The binder covers a mostly acidic face of the target: two helical stretches, a neighboring strand and the loop after the second helix. Between the acidic side chains lie a few greasy ones, including a tryptophan. The target is a DUF6985 domain-containing protein from Paenibacillus, and the binder is an antibody Fv with a heavy chain (VH) and a light chain (VL). Nothing here is measured in a laboratory: the structures are modelled, and each effect is called from how a structure prediction model rates the interface.

Target sequence: MNSPLLSELIDTYDFIVSNQEEIKNVILQELFEEYSGFQAKYCDDEDDEFMPDLTCVNDLKPLISLARVHILDVIKDGIAYIGFEFDCSWDEEHGFGVMLFKNEVVAMGGSDSSFLSWIANDHLNESSDSK

Starting binder, the first baseline: VH: QVQLQESGPGLVKPSETLSLTCSVSGGSISRKFLTWIRQPPGKGLEWVGYISRSGSTYYNPSLKSRITISVAPSKNHFSLELTSMTAADTAVYYCARSYNAVLGDDIYWGQGTLVTVSS VL: DIVMTQSPVSLPVTPGEPASISCNSSQSLLHSDGNNRLDWYLQKPGQSPKLMIYLASKRAFGVPDRFSGSGSGTDFTLKISRVEAEDVGVYYCMQSLQLPHTFGPGTRVDIK

The two are predicted to dock like this:
Amino acid sequence: MNSPLLSELIDTYDFIVSNQEEIKNVILQELFEEYSGFQAKYCDDEDDEFMPDLTCVNDLKPLISLARVHILDVIKDGIAYIGFEFDCSWDEEHGFGVMLFKNEVVAMGGSDSSFLSWIANDHLNESSDSK
Amino acid sequence: QVQLQESGPGLVKPSETLSLTCSVSGGSISRKFLTWIRQPPGKGLEWVGYISRSGSTYYNPSLKSRITISVAPSKNHFSLELTSMTAADTAVYYCARSYNAVLGDDIYWGQGTLVTVSS
Amino acid sequence: DIVMTQSPVSLPVTPGEPASISCNSSQSLLHSDGNNRLDWYLQKPGQSPKLMIYLASKRAFGVPDRFSGSGSGTDFTLKISRVEAEDVGVYYCMQSLQLPHTFGPGTRVDIK
């Protein structure tokens, strides 16, 4: 297991800073697309207070709050995979997490989706597989 | 919840082509692994193939010349075509969607649809 | 293709007692990332398969902690510490290390 090179960490940091609005939009859009699935999985009651029906992507903003950013030890093309961990209204215990590579959503689910390295390795393995 | 539903003919004649569609609601097929699995009655599960999140197709070598898996992104559907059907292809066919090729908490299965090959 | 085998073929159980199912692969399922690419599914009668354990030992969402997976390389075990009536069905192991993904033949768990 190799630690990332200093240059890889710097490049990853620069990507996050340079692209933070696009990254936010990509996360919100993916959650919007998956929202009814999350409603069914994470909220068994018909309690609209925790996961109200939505009319637009911006309606998601009050439901989640960024808690941590994870820079993983998995590197593709000089950039680390990045996990975004959120507190969310629908699951205080498990939270909400997203794994990204640059602007691409790799996985989304509970907070574990933001930091489990096997998720990033699965994505990396596909990109290095048969062509 | 993300829901997958298989649709297509329940009965197919020998030598004909099976065509199944998986309809996805409550989630998206974009950037997902889209998989077909089948199960002959009273028997075990067989992986048929998938389309990867990048759009590359991978088919079980035992069936590969007969399989086509494709997507209809505008309809949020994906499909299986299996040519030259025989009695050995009688099975319940399942579709599945996941973020990862390695199965994790994110996999969703359809209910399955029985396809019978009969003259 | 990686060949998967399971034992026993059939496992009659008494509610409240432990149960154990074995899965064996024809070659190691250990990936270079340190995880074994072995999953366990439960298929209840008339239902689609449900993921129970992934990467040999991780419980899927909503799976009770009485289910546990262990093993490495070619030998894997699913344990139920205290069987309940709802645990009846056919358990399949599956490898996802190489294409084609392959399933074991299944172990039928029934209440005796």

Residues are numbered sequentially along each chain. On the target, E30, E33 and E34 lie on one helix, W118, I119 and D122 on another, A107 and M108 on the strand, and E126 to D129 in the loop. In the starting model, VH covers most of this face, while VL reaches W118, K41 and Y42.

## Mutant 1: VH N100D

True or false: the N100D mutant outperforms the baseline in predicted binding to the target. N100 sits in CDR-H3, where it packs against the target's W118 and D122.

Result: False, it is predicted to underperform by a wide margin. The model gives no reliable placement for D100, so its new contacts can't be read. A likely reason is charge: the substitution puts a negative side chain near the target's own negative D122.

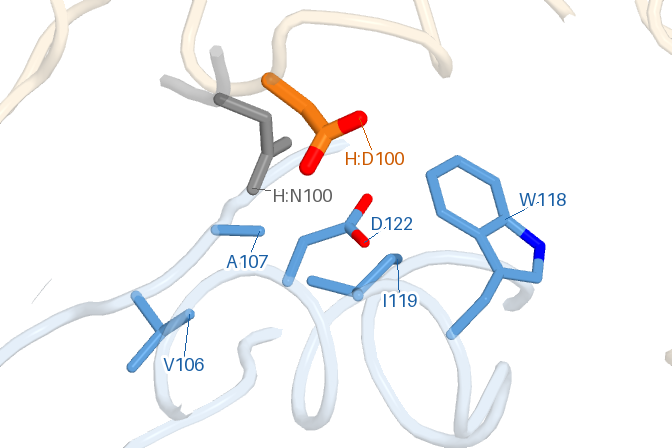
Close-up of VH N100D, with the old side chain gray, the new one orange and target residues, including W118, I119 and D122, blue. Only one of the repeated predictions is pictured each time, with dashes for its possible hydrogen bonds; the description keeps to bonds found in a majority of the models.

## Mutant 2: VH F33Y/Y99R/G104L

Is F33Y/Y99R/G104L likely to strengthen binding? F33, in CDR-H1, packs on the target's E126. Y99, in CDR-H3, hydrogen-bonds to E30 and packs on A107 and M108. G104, also in CDR-H3, only brushes W118.

Result: No, the prediction is a large loss. The modelled interface is too uncertain to show what the new side chains touch. Arginine at 99 gives up an aromatic ring beside A107 and M108, which may contribute, but three substitutions change together and none can be singled out.

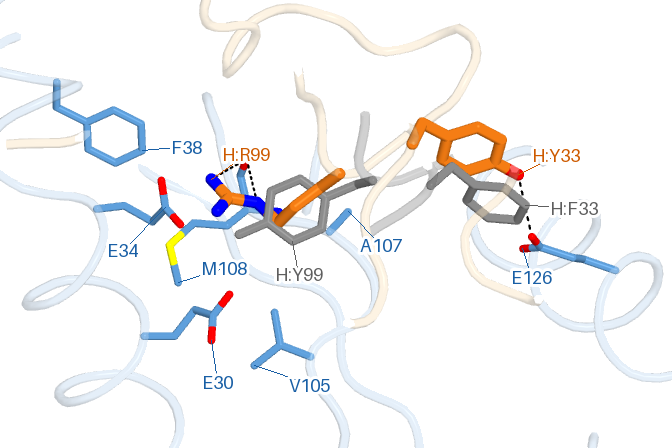
Close-up of VH Y99R and F33Y, with target residues including E30, A107, M108 and E126.

## Mutant 3: VH R53L/R97G

Does R53L/R97G weaken binding? R53, in CDR-H2, forms salt bridges with the target's D122 and E126 and hydrogen-bonds to the backbone of V106. R97, in CDR-H3, forms a salt bridge with E34.

Result: Yes, it does, and by a lot in the prediction. No dependable contacts can be assigned to L53 or G97. Neither leucine nor glycine can form a salt bridge or a side-chain hydrogen bond, so the pair probably leaves acidic target residues unanswered. The share owed to each is unknown.

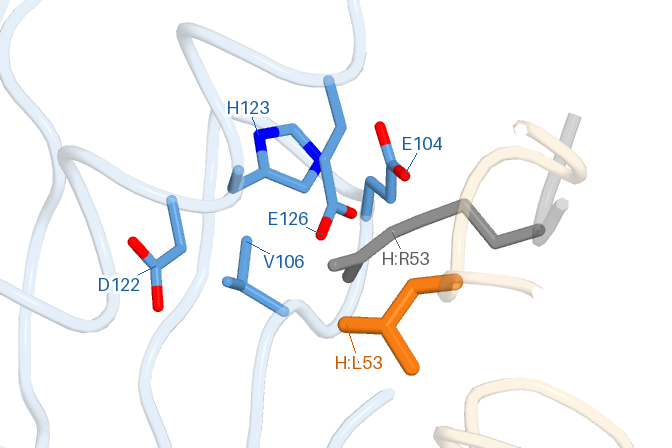
Close-up of VH R53L, with the target's E104, V106, D122, H123 and E126.

## Mutant 4: VH S52R/A101I

How does predicted binding shift if the binder takes on S52R/A101I? S52, in CDR-H2, hydrogen-bonds to the target's E126. A101, in CDR-H3, makes a hydrogen bond to D122 through its backbone.

Result: It weakens greatly. The model does not settle on a trustworthy arrangement. Arginine's charge should suit E126, so charge alone does not account for the loss. Both new side chains are much larger than the old ones, and crowding is a plausible cause, though the two effects can't be separated.

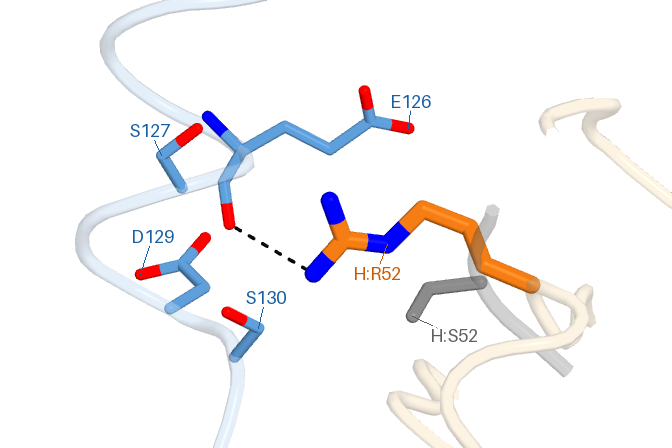
Close-up of VH S52R, with the target's E126, S127, D129 and S130.

## Mutant 5: VH R31S/R97Y/Y99W

True or false: the R31S/R97Y/Y99W mutant is predicted to bind better than the baseline. R31, in CDR-H1, pairs with the target's E30, and R97 pairs with E34. Y99 hydrogen-bonds to E30 and packs on A107 and M108.

Result: False, it falls far short in the prediction. The new contacts remain unresolved. Two positive charges facing glutamates disappear at once, which probably hurts. Tryptophan keeps an aromatic ring at 99 but lacks tyrosine's hydroxyl; its separate effect is unknown.

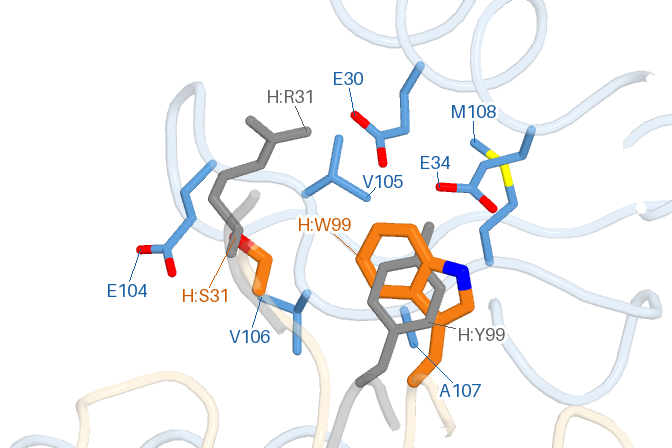
Close-up of VH Y99W and R31S, with target residues including E30, E34, A107 and M108.

## Mutant 6: VH R53H with VL F61W

Is R53H/F61W likely to strengthen binding? VH R53 still has its salt bridges to the target's D122 and E126. VL F61, in CDR-L2, packs on K41 and Y42.

Result: Yes, likely, with a plain predicted gain. H53 now hydrogen-bonds to E104 and H123 and packs on H123 and E126. W61 rests on the same K41 and Y42 as before. Elsewhere, VL R37 gains a salt bridge with D122. Histidine is smaller than arginine yet still polar and able to hydrogen-bond, which may suit this spot, but the two substitutions arrive together. Both carry forward into the new baseline.

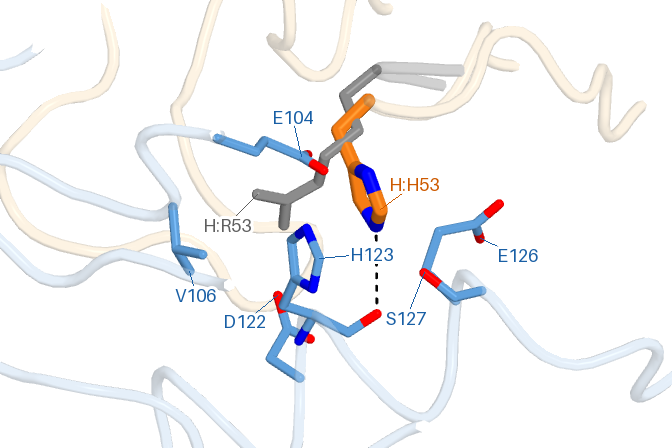
Close-up of VH R53H, with target residues including E104, D122, H123 and E126.

## Mutant 7: VH Y58G with VL Y54I

Does Y58G/Y54I weaken binding? VH Y58, in CDR-H2, packs on the target's E126. VL Y54, a framework residue, packs on W118.

Result: Yes, it does, with a large predicted drop. Neither G58 nor I54 keeps a steady contact with the target. Each substitution removes an aromatic ring, so lost packing is a reasonable explanation, shared between the two positions in unknown proportion.

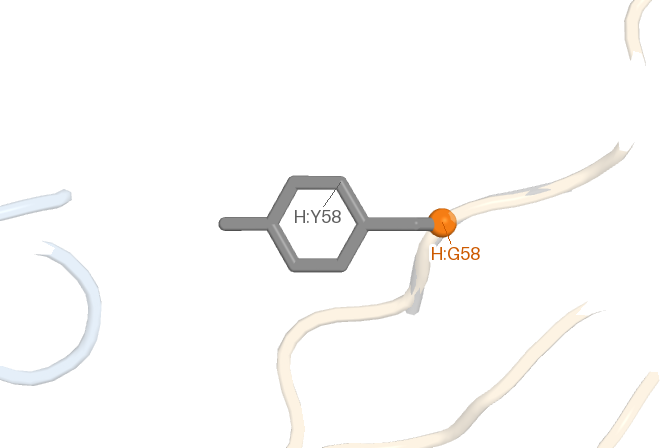
Close-up of VH Y58G, with the old binder laid onto the new pose and no target residue close enough to be drawn.

## Mutant 8: VH R31V/R97K with VL L55I

How would predicted binding shift with R31V/R97K/L55I? In the baseline, VH R31 packs on the target's E104, R97 pairs with E34, and VL L55, in CDR-L2, packs on W118.

Result: It would weaken markedly. K97 keeps the salt bridge with E34, but V31 is only marginally in reach of E30 and V105, and I55 has no steady contact. Keeping a positive charge at 97 is evidently not enough to offset whatever else is lost, perhaps including the packing on W118.

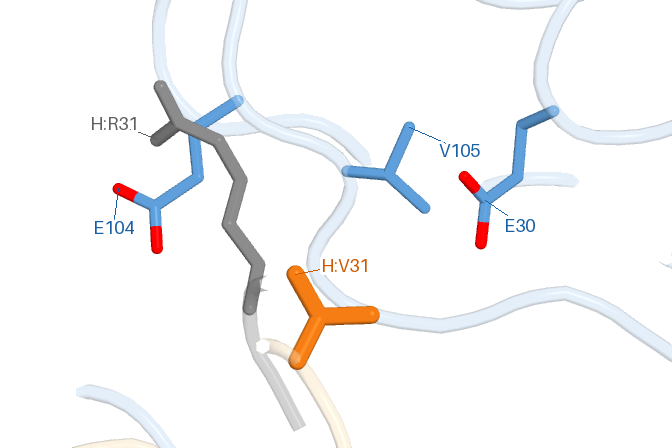
Close-up of VH R31V, with the target's E30, E104 and V105.

## Mutant 9: VH A101V with VL L55Y

True or false: the A101V/L55Y mutant outperforms the baseline in the prediction. VH A101 hydrogen-bonds to the target's D122 through its backbone, and VL L55 packs on W118.

Result: False, it is predicted to do far worse. The contacts of V101 and Y55 can't be read with confidence. Both side chains are bulkier than those they replace, so tight space is a possible cause, with no way to say at which position.

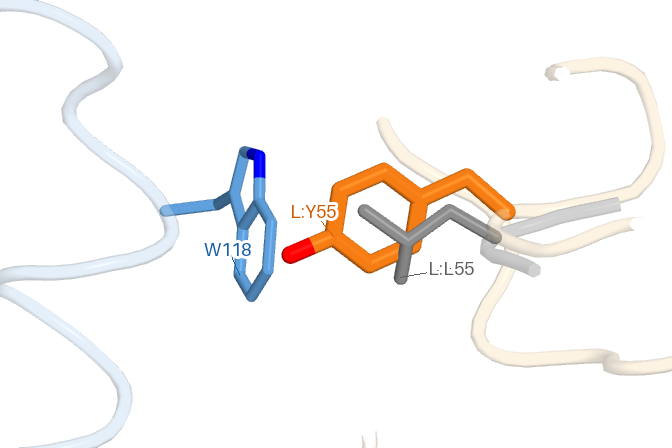
Close-up of VL L55Y, with the mutant laid onto the earlier design's pose and the target's W118 drawn.

## Mutant 10: VH S56N/N100L with VL W61F

Is S56N/N100L/W61F likely to strengthen binding? VH S56, in CDR-H2, sits at the edge of contact with the target's E126. N100 packs on W118 and D122. VL W61 packs on K41 and Y42, and W61F restores the starting residue.

Result: Yes, likely, by a plain predicted margin. N56 hydrogen-bonds to E126, L100 packs on W118, I119 and D122, and F61 covers K41 and Y42 as W61 did. VL R37 loses its salt bridge with D122. A greasy leucine beside W118 and I119 is a sensible match, though the gain belongs to the trio. All three substitutions join the baseline.

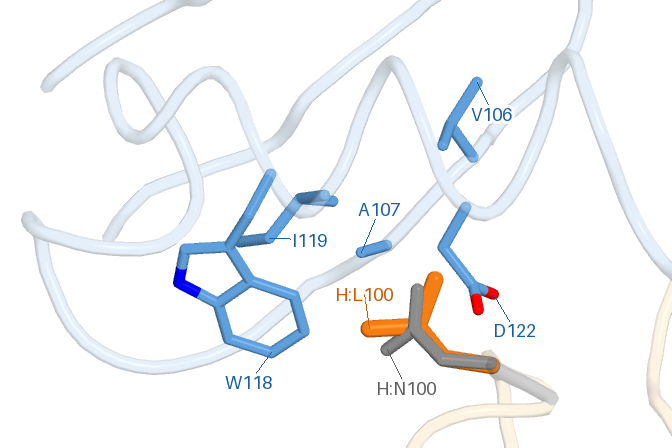
Close-up of VH N100L, with target residues including W118, I119 and D122.

## Mutant 11: VH S28G/Y58Q/A101V

Does S28G/Y58Q/A101V weaken binding? S28, in CDR-H1, hydrogen-bonds to the target's E34 through its backbone, as A101 does to D122. Y58 packs on E126 and S127.

Result: Yes, it does, and the predicted loss is large. G28 and V101 keep their backbone hydrogen bonds, and V101 also packs on D122. Q58, however, loses steady contact. Glutamine has no aromatic ring, so missing packing at 58 is the likeliest clue, not a proven cause.

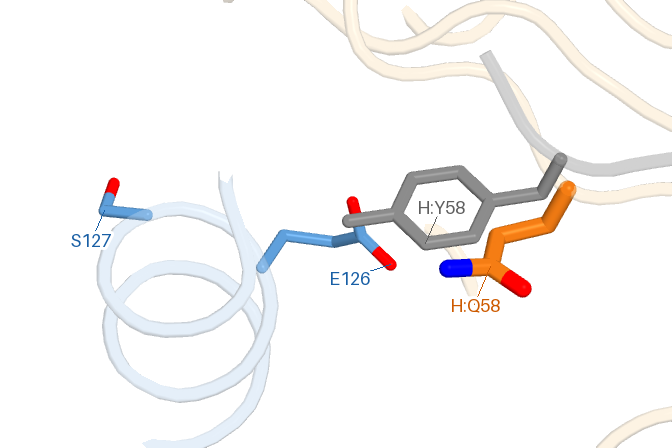
Close-up of VH Y58Q, with the target's E126 and S127.

## Mutant 12: VH G26Q/K32E with VL F61L

How does predicted binding to the target shift with G26Q/K32E/F61L? VH G26, in CDR-H1, makes a backbone hydrogen bond to S36. K32, in the same loop, forms a salt bridge with E30. VL F61 packs on K41 and Y42.

Result: It weakens severely. No reliable new contacts emerge. K32E swaps a positive charge for a negative one facing a glutamate, and repulsion there is a probable contributor, although the other two substitutions may matter too.

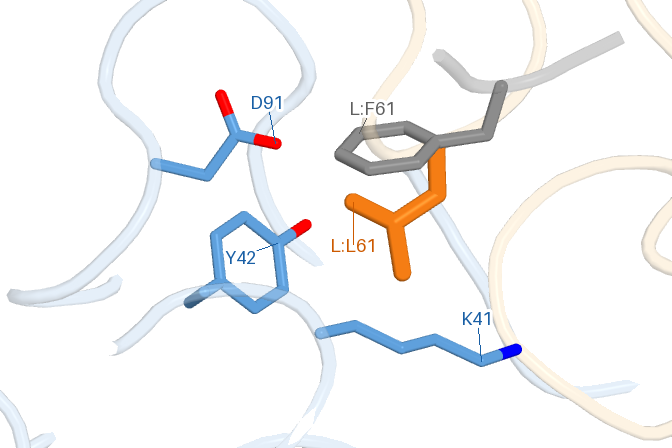
Close-up of VL F61L, with the target's K41, Y42 and D91.

## Mutant 13: VH S52L/Y58K with VL D33N

True or false: S52L/Y58K/D33N gives a mutant that is predicted to beat the baseline. VH S52 hydrogen-bonds to and packs on the target's E126, and Y58 packs on E126 and S127. VL D33, in CDR-L1, lies at the fringe of W118 and N121.

Result: False, it trails far behind in the prediction. The model leaves the new side chains without a dependable position. Leucine can't replace serine's hydrogen bond to E126, and lysine lacks tyrosine's ring; either loss may contribute.

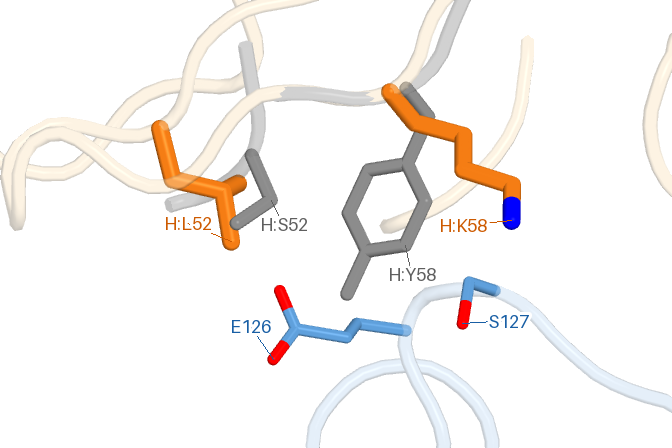
Close-up of VH Y58K and S52L, with the mutant laid onto the earlier design's pose and the target's E126 and S127 drawn.

## Mutant 14: VH Y50K/S52P/S54P

Is Y50K/S52P/S54P likely to strengthen binding? All three positions lie in CDR-H2 and meet the target's E126: Y50 hydrogen-bonds to its backbone, while S52 and S54 hydrogen-bond to the residue itself.

Result: No, it probably weakens it, and the predicted loss is large. The new contacts are not resolved. Proline's side chain can't form hydrogen bonds, so two of the links to E126 are probably lost, with Y50K an additional unknown.

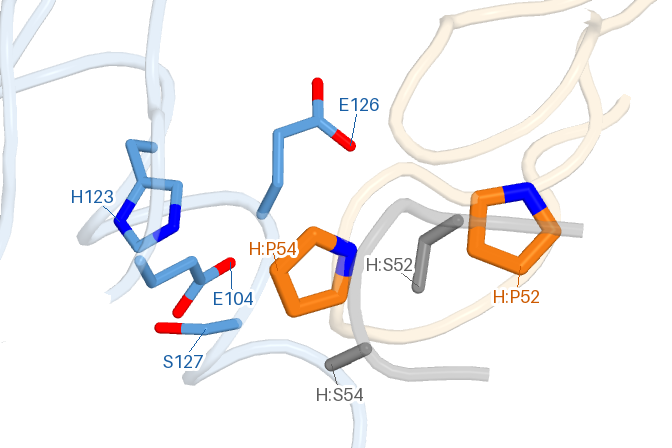
Close-up of VH S54P and S52P, with the target's E104, H123, E126 and S127.

## Mutant 15: VL L99Y

Does L99Y weaken binding? L99, in CDR-L3, packs on the target's S127.

Result: Yes, it does, by a large predicted amount, and this substitution stands alone. Y99 has no steady target contact, and the whole modelled pose shifts. VH loses several hydrogen bonds, including the one from Y50 to the backbone of E126. Tyrosine is larger and more polar than leucine, and probably fits poorly here.

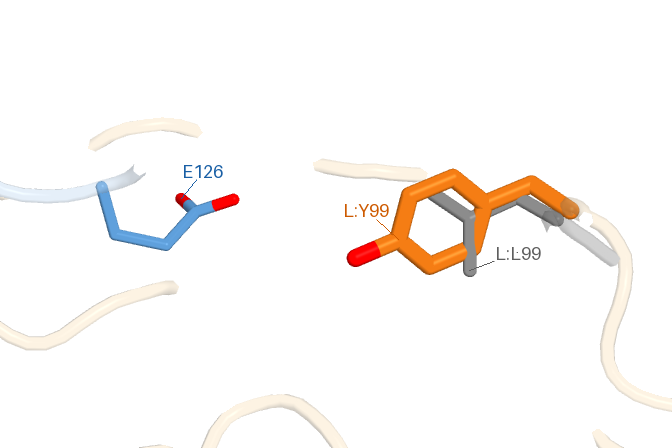
Close-up of VL L99Y, with the old binder laid onto the new pose and the target's E126 drawn.

## Mutant 16: VH I107V

How would binding to the target shift if the binder took on I107V? I107 lies in CDR-H3 but has no steady contact with the target.

Result: It would probably strengthen, with a plain predicted gain. V107 doesn't touch the target steadily either. Elsewhere, VL R37 regains its salt bridge with D122 and H53 packs on E126 again, while L100 loses its packing on D122. The contacts do not clearly explain the gain; an indirect effect is possible. The substitution enters the baseline.

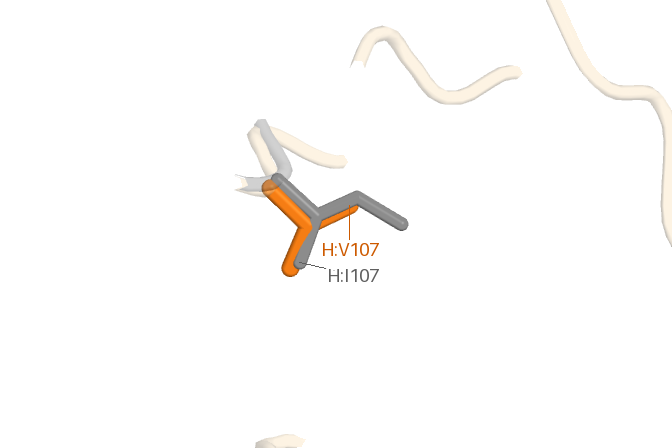
Close-up of VH I107V, with no target residue close enough to be drawn.

## What does this target want from a binder?

The last baseline is the best design overall, and its predicted binding is far stronger than the starting binder's. It differs from the start by R53H, S56N, N100L and I107V, all in VH; VL ends as it began.

Final binder: VH: QVQLQESGPGLVKPSETLSLTCSVSGGSISRKFLTWIRQPPGKGLEWVGYISHSGNTYYNPSLKSRITISVAPSKNHFSLELTSMTAADTAVYYCARSYLAVLGDDVYWGQGTLVTVSS VL: DIVMTQSPVSLPVTPGEPASISCNSSQSLLHSDGNNRLDWYLQKPGQSPKLMIYLASKRAFGVPDRFSGSGSGTDFTLKISRVEAEDVGVYYCMQSLQLPHTFGPGTRVDIK

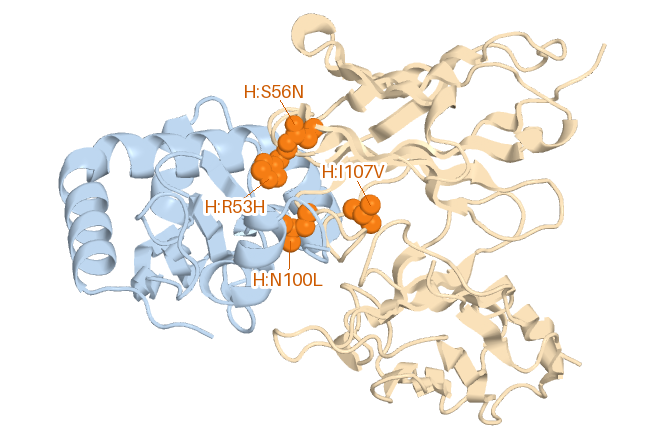
The whole final complex, with the target pale blue, the binder pale orange and the side chains that differ from the start shown as orange spheres.

The predictions favor a binder that answers the acidic surface with positive or hydrogen-bonding side chains. In VH, K32 faces E30 and R97 faces E34; every mutant that changes either one does worse, though always alongside other substitutions. Even lysine at 97, which keeps the salt bridge, appears only in a losing combination.

Around E126, the favored side chains are small and polar at VH 52, 54 and 56, with tyrosines at 50 and 58. Arginine, leucine and proline at 52, and glycine, glutamine and lysine at 58, all occur in weaker mutants. At 53, histidine appears in a gain and leucine in a loss, so a polar side chain looks preferable.

Near W118 and I119, the model favors greasy contact from VH L100 and VL L55. The clearest warning is N100D, tested alone: avoid a negative charge there. VH Y99, with its hydrogen bond to E30 and packing on A107 and M108, is best left as tyrosine, since both arginine and tryptophan come with losses. An aromatic at VL 61 suits K41 and Y42, and VL L99 should stay, as L99Y fails by itself.

Finally, I107V suggests that a residue without target contact can still matter, for reasons the model leaves open.